Binder design against a recombinase family protein from Streptomyces

The target is a recombinase family protein from an unclassified Streptomyces, and the sequence shown may be only one domain of it. The binder is a minibinder of 77 residues.

Target sequence: MQMRDECGQLELKPLLYGYMRVLSQMSEEEVRGVHARMEAYAQREGYVLASVFHEYAPETQWAFTELVDVVKRSAAHRVVVPALRDLGLSVPLQNALIVHLECVGGAHVVGLDEL
Starting binder sequence: MTPEEYVEKRKKELYEKVQKTDDPREILAAFLRFLSEVRAAYPNDPKMKRKIDKYAIYVQYMNAEDYRLFVEFIVTV

The predicted pose of the binder on its target:
């Protein structure tokens, strides 16, 4: 699965996917900062950060749909978000989507703001 | 008709209800009916039971936008 080892060694670390909402007012520096925090989390917890999905439009969930498909295929064990509200503005929706990811692929969702 | 075929029919009905109806009480009733039917269709699946029970709690507190967004995923049961 993880045949692309930047260190030149094959390591079978579990995969981590990121998901974040990118609002029109966010600077490129803010987006890069979130990516850096996700990468630091991955390194700290022993994951490979395989990809980060970006949701640009508030009224669609195109990136989340792709994340679900990837989690189903890759048996990823974890998804990281900057905050649970990136999944949706209401707590009931956040919780329902978290359960959905757990059920389709066994992926546990972690918010970086829950450090 | 198999239980799975019945559930597929109900997924389509739920999806259409959410698209056509603005009354959140009617939408909630449709979600809860659907969840009950799915649970009955898979009586020996503890993973499904846990998922359905949690969904039944969360849908009770959703607003109209939440239902519209969530229905896209609940139909992939």

Nothing here was measured in the laboratory: the structures and the effects on binding are all computed predictions.

The first candidate carried a single change, K51L, in helix 3 of the binder. Under K51L, predicted affinity for the target went up sharply, and the change was kept. K51 had lain against V99 and C103 of the target. L51 kept both and added H100. A likely reason is that an uncharged, greasy side chain suits V99 and C103 better than a lysine does.

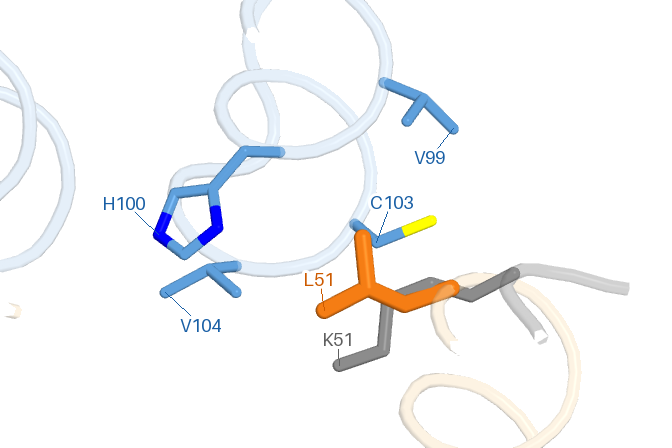
Close-up of K51L with target residues V99, H100, C103 and V104; the old side chain is gray, the new one orange and the target blue. In every panel, a dashed line is a polar contact in that particular model; some don't hold up in repeat predictions, and the text doesn't count them.

The next candidate, L51Y/K54M, altered two neighbours on helix 3. It was expected to weaken binding badly, so the running best kept L51 and K54. L51 had been touching V99, H100 and C103, and K54 had rested on V99. The model could not place this variant reliably, so there are no new contacts to compare. Tyrosine is bulkier than leucine and may not fit there, but the two changes were not separated.

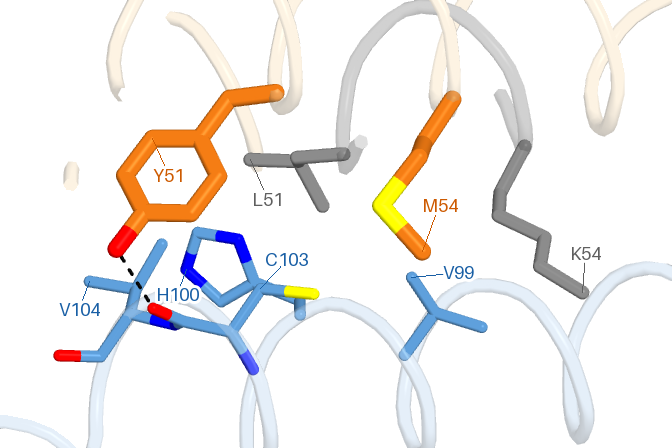
Close-up of L51Y/K54M with target residues V99, H100, C103 and V104.

Y58I/V77Q paired a change on helix 3 with one in the loop at the binder's end. Under this variant, interaction with the target was predicted to be favoured, by a clear margin, and both changes were carried forward. Y58 had touched N95, A96 and V99 of the target; I58 kept all three and added P92. V77 had packed against T65 and H100, whereas Q77 hydrogen-bonded to both and still packed on H100. The polar side chain of glutamine probably helps there, though the pair was tested only together.

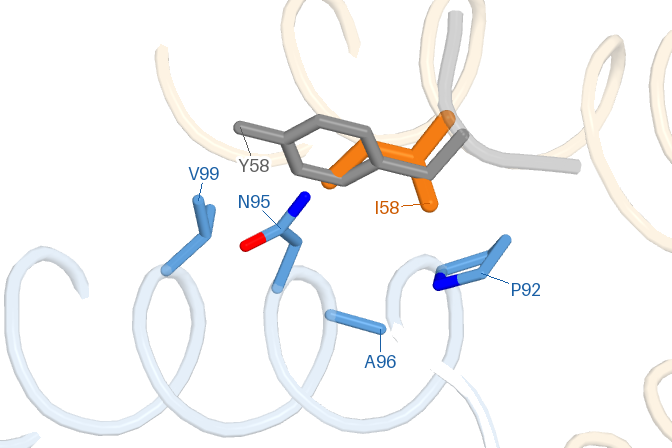
Close-up of Y58I with target residues P92, N95, A96 and V99.

The following candidate was I58W/D66Q/F70W/F73T, with the last three changes on helix 4. Swapping in this set was predicted to leave a much weaker binder of the target, and none of it was kept. In the running best, I58 sat against P92, N95, A96 and V99, D66 hydrogen-bonded to S90, F70 touched A96, and F73 packed on Q61, F64, L97 and H100. No trustworthy placement came out for the variant. Threonine is much smaller than phenylalanine and could not fill the same space, but the blame cannot be assigned among four changes.

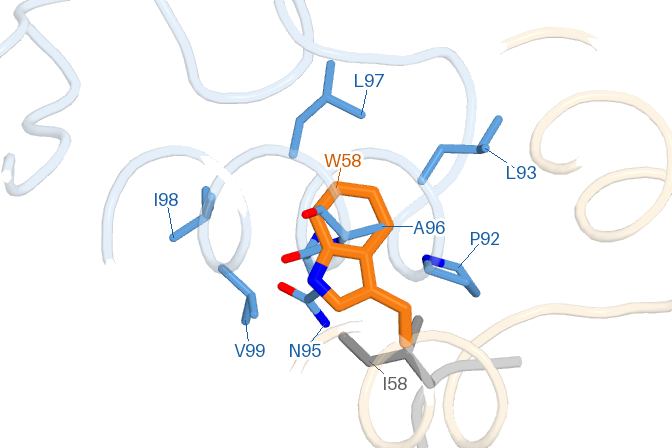
I58W laid onto the earlier design's pose, with target residues P92, L93, N95, A96, L97, I98 and V99.

K54I/Y55L/I58V/F73N came next, three changes on helix 3 and one on helix 4. Under this set, predicted affinity for the target went down steeply, and the running best stood. There, K54 touched V99 and C103, while Y55 packed on A96 and V99 and hydrogen-bonded to H100. The variant's position on the target was too uncertain to read. F73N put a small polar group where an aromatic ring had met F64 and L97, which is a plausible weakness but not an isolated one.

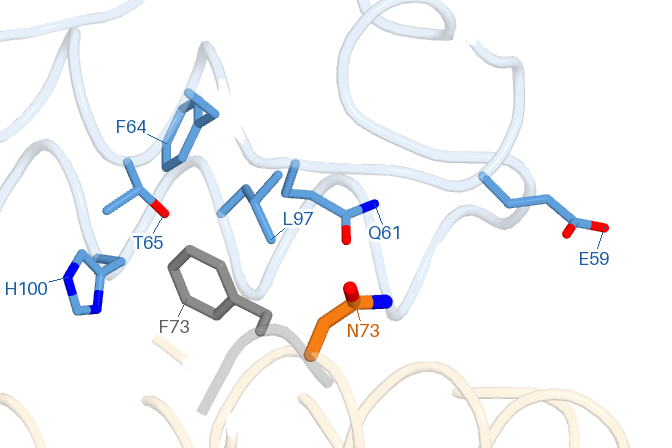
F73N laid onto the earlier design's pose, with target residues E59, Q61, F64, T65, L97 and H100.

K47M/R50S/L51V/I58M lay entirely on helix 3. The set was expected to weaken binding greatly, and it was set aside. Here the contacts could be read. M47 grazed C103 just as K47 had, but S50 lost R50's contact with C103. V51 kept C103 and lost V99, and M58 kept A96 and V99 but lost P92 and N95. The shorter side chains at 50 and 51 may simply have reached less of the target, though the four changes cannot be told apart.

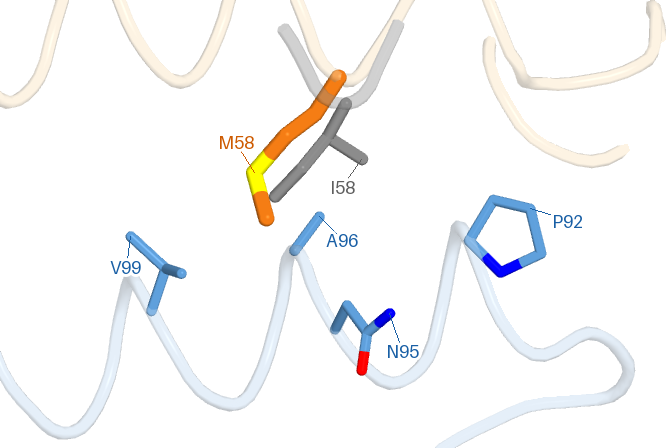
Close-up of I58M with target residues P92, N95, A96 and V99.

The next candidate was I58L/L69Y/F73W/Q77F. Under this variant, interaction with the target was predicted to be strongly disfavoured, so the running best was unchanged. L58 lost P92 and V99. Y69 held L69's contacts with E59 and L93 and added L89, and W73 touched the same four residues as F73. F77 still packed on H100, but the hydrogen bonds from Q77 to T65 and H100 were gone, as expected for a side chain with no polar group. Which change mattered most is unknown.

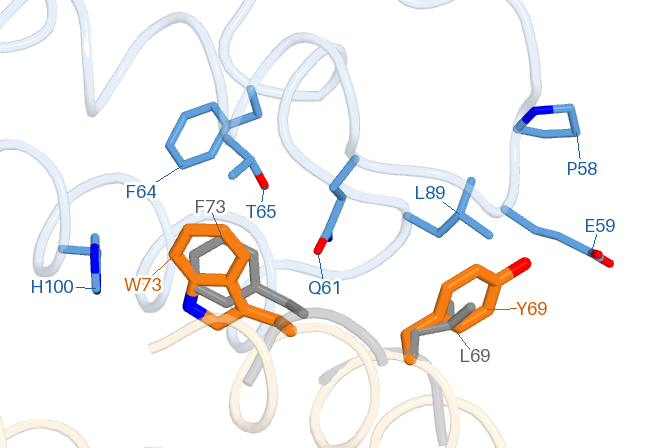
Close-up of F73W/L69Y with target residues P58, E59, Q61, F64, T65, L89 and H100.

R50F/I58V made two changes on helix 3. Swapping in this pair was predicted to leave a weaker binder of the target, and neither change was kept. F50 stayed against C103, as R50 had. V58 kept P92, N95 and A96 but lost V99, perhaps because valine is one carbon shorter than isoleucine. L51 also lost V99, while Y61 gained P92. The pair leaves the cause open.

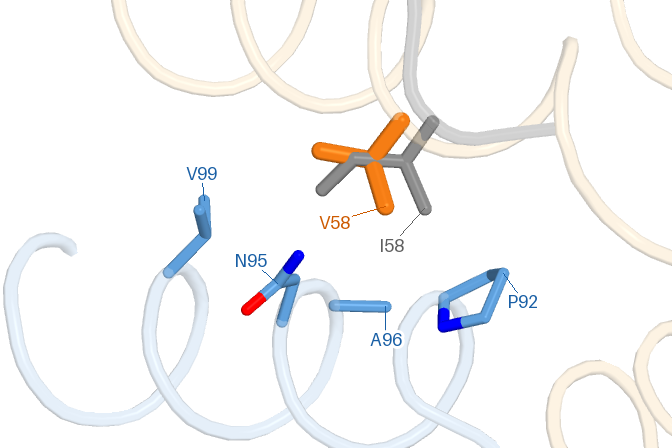
Close-up of I58V with target residues P92, N95, A96 and V99.

K47Q/Y55L/L69Q/F70L changed two positions on helix 3 and two on helix 4. Under this set, predicted affinity for the target went up clearly, and all four changes joined the running best. Q47 grazed C103 much as K47 had. L55 kept A96 but gave up V99 and the hydrogen bond to H100, and L70 touched L93 and A96 only lightly. Q69 kept E59 and L93 and added a hydrogen bond to Q61, a sensible match of polar groups. Y61 also regained P92. The contacts show losses as well as gains, so they do not settle which change helped.

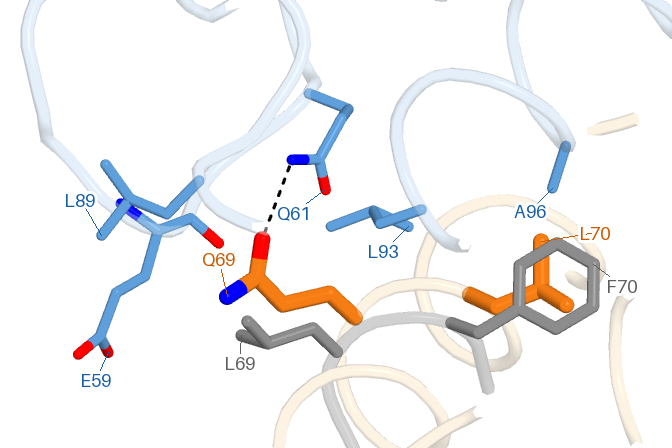
Close-up of L69Q/F70L with target residues E59, Q61, L89, L93 and A96.

E65M was a single change on helix 4. It was expected to weaken binding, and E65 was retained. This is instructive, because E65 sits near E59 of the target and both are negatively charged, so removing the charge might have looked helpful. M65 only brushed E59, and the nearby hydrogen bond from Q69 to Q61 disappeared. That loss may contribute, but the contacts do not fully explain the result.

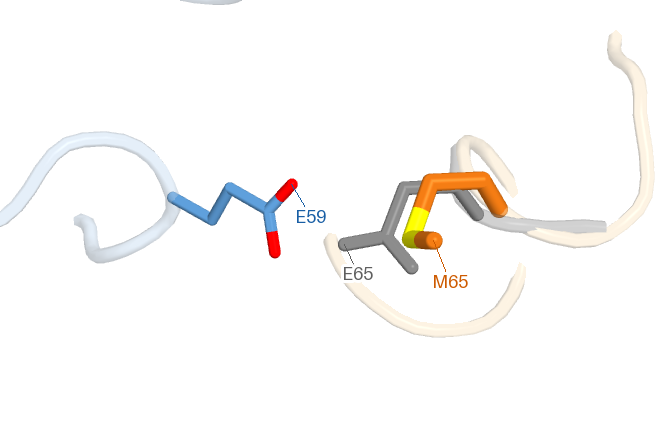
Close-up of E65M with target residue E59.

M62F/F73L changed the loop between the helices and a position on helix 4. Under this variant, interaction with the target was predicted to be disfavoured, and the running best stayed as it was. F62 kept P92 and L93 and added A96. L73 kept F64 and H100, lost L97 and gained T65. Q77 also gained contacts while L51 lost H100. With gains and losses this mixed, the contacts do not account for the outcome.

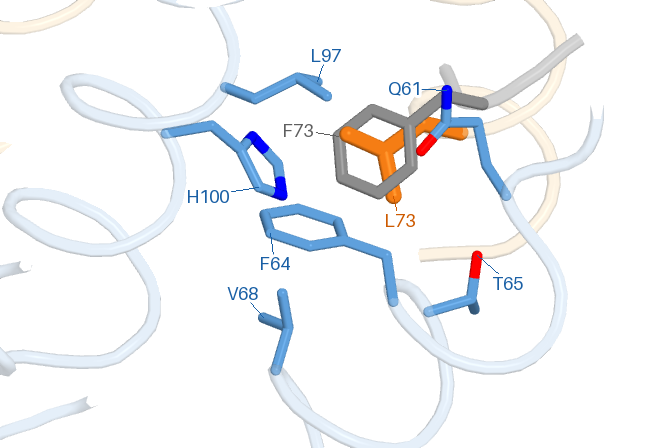
Close-up of F73L with target residues Q61, F64, T65, V68, L97 and H100.

I58M/D66R/Q69T/F73M followed. Swapping in these four was predicted to leave a much weaker binder of the target, and all were dropped. The running best had D66 hydrogen-bonded to S90, Q69 bonded to Q61, and F73 against F64, L97 and H100. The variant could not be positioned with confidence. D66R reversed a charge beside S90, which may have been costly, but nothing isolates it.

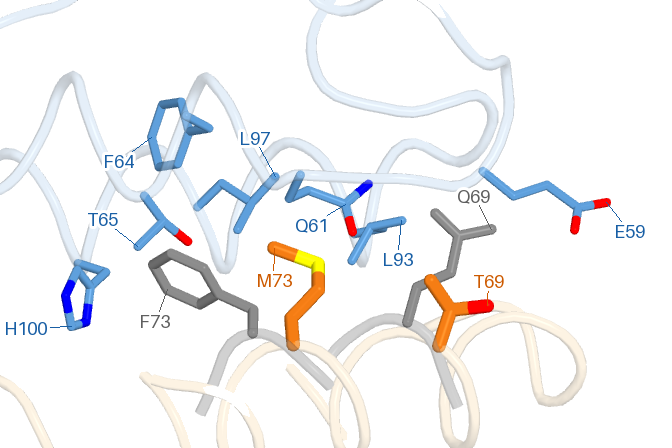
F73M/Q69T laid onto the earlier design's pose, with target residues E59, Q61, F64, T65, L93, L97 and H100.

Y61R/Q69K/L70F/T76M had one change on helix 3 and three on helix 4. Under this set, predicted affinity for the target went down severely, and the running best was kept. Y61 had rested on P92, and T76 had hydrogen-bonded to T65. The modelled placement was again unreliable. The side chain of M76 cannot replace threonine's hydroxyl in that bond, which is one possible cost among four.

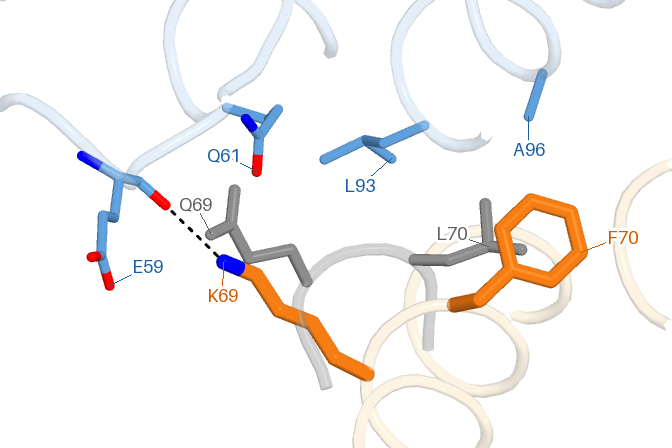
Close-up of Q69K/L70F with target residues E59, Q61, L93 and A96.

L51Q/L55Q/D66E/F73Q was tried next. It was expected to weaken binding heavily, and nothing was carried forward. L51 had covered V99, H100 and C103, L55 had touched A96, and F73 had met F64, L97 and H100. No dependable pose emerged. Three greasy side chains became polar ones facing a largely greasy surface, a likely but untested explanation.

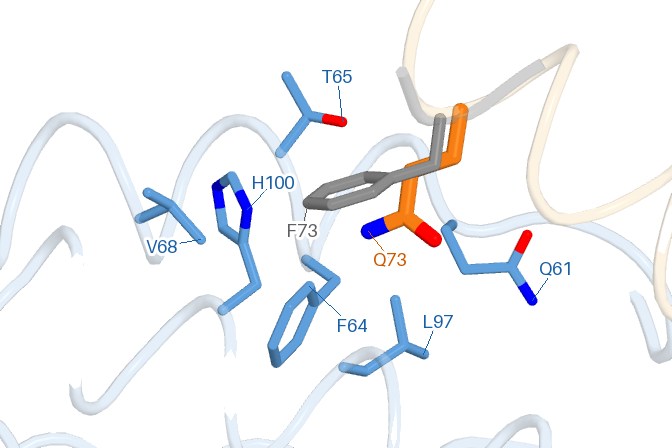
F73Q laid onto the earlier design's pose, with target residues Q61, F64, T65, V68, L97 and H100.

I58L/Y61I/Q69N/T76S spanned both helices. Under this variant, interaction with the target was predicted to be strongly disfavoured, and the running best remained. I61 still met P92 and S76 still hydrogen-bonded to T65. L58, however, lost P92 and V99. N69 lost its packing on E59 and the bond to Q61, bonding instead to the backbone of E59. R50 gained a salt bridge with E102, evidently not enough to compensate. Asparagine's shorter side chain may explain the lost reach at 69.

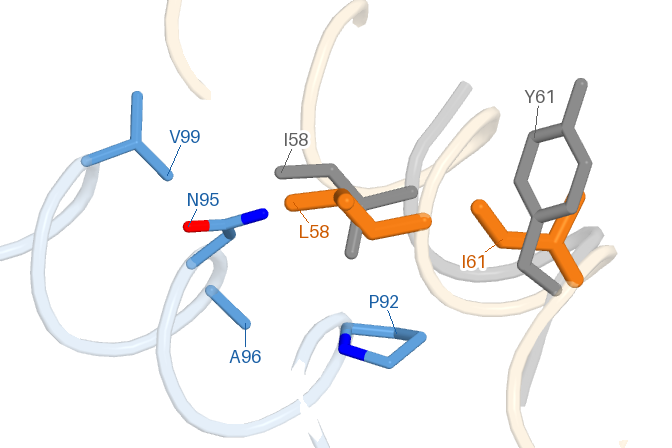
Close-up of I58L/Y61I with target residues P92, N95, A96 and V99.

The last candidate was L51V alone. Swapping it in was predicted to leave a weaker binder of the target, so L51 stayed. V51 kept C103 but lost V99 and H100, and R50 lost C103 too. Valine is shorter than leucine, which probably accounts for the lost contacts.

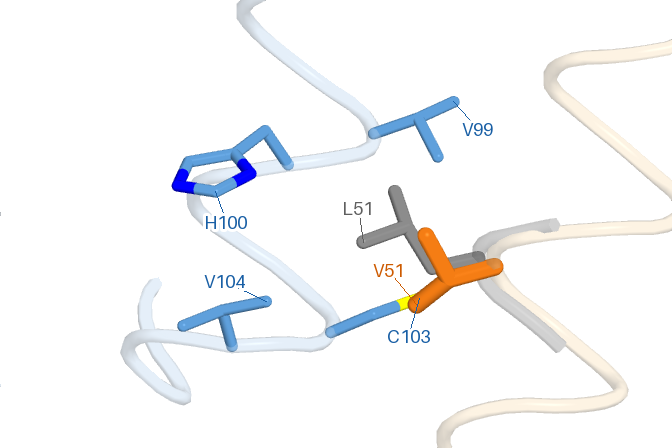
Close-up of L51V with target residues V99, H100, C103 and V104.

The overall best design is therefore the start plus K47Q, K51L, Y55L, Y58I, L69Q, F70L and V77Q. It is predicted to bind far better than the start did.

Final binder sequence: MTPEEYVEKRKKELYEKVQKTDDPREILAAFLRFLSEVRAAYPNDPQMKRLIDKLAIIVQYMNAEDYRQLVEFIVTQ

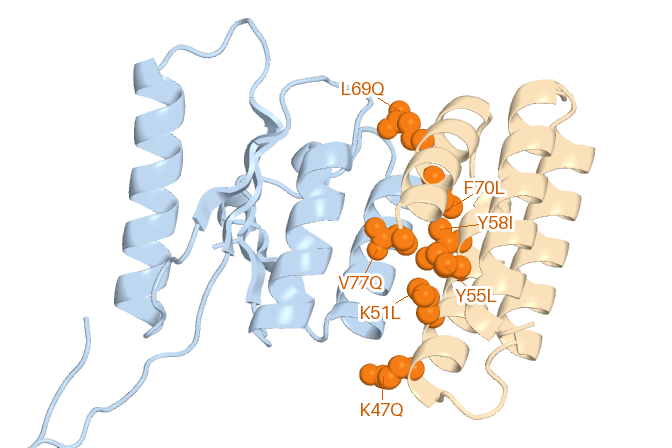
The whole final complex, with the target pale blue, the binder pale orange and the side chains that differ from the start as orange spheres.

What this target wants, as far as the predictions favor anything, is a greasy face on helix 3 and a mixed face on helix 4. The clearest lesson is at position 51, where leucine beat both lysine and valine in single changes: the side chain should be greasy and long enough to cover V99, H100 and C103. At 58, isoleucine spans P92, N95, A96 and V99. Valine, leucine, methionine and tryptophan all appeared in losing sets, though never alone. At 73, phenylalanine against F64, L97 and H100 is favored, since every replacement came in a losing set, again always with company.

Around that core, the predictions favor polar side chains that can hydrogen-bond: D66 with S90, Q69 with Q61, T76 with T65 and Q77 with H100. E65 is best left alone despite its nearness to E59. Avoid polar replacements on the greasy face, and avoid changing several contact residues at once, which often left no reliable pose and hid the cause.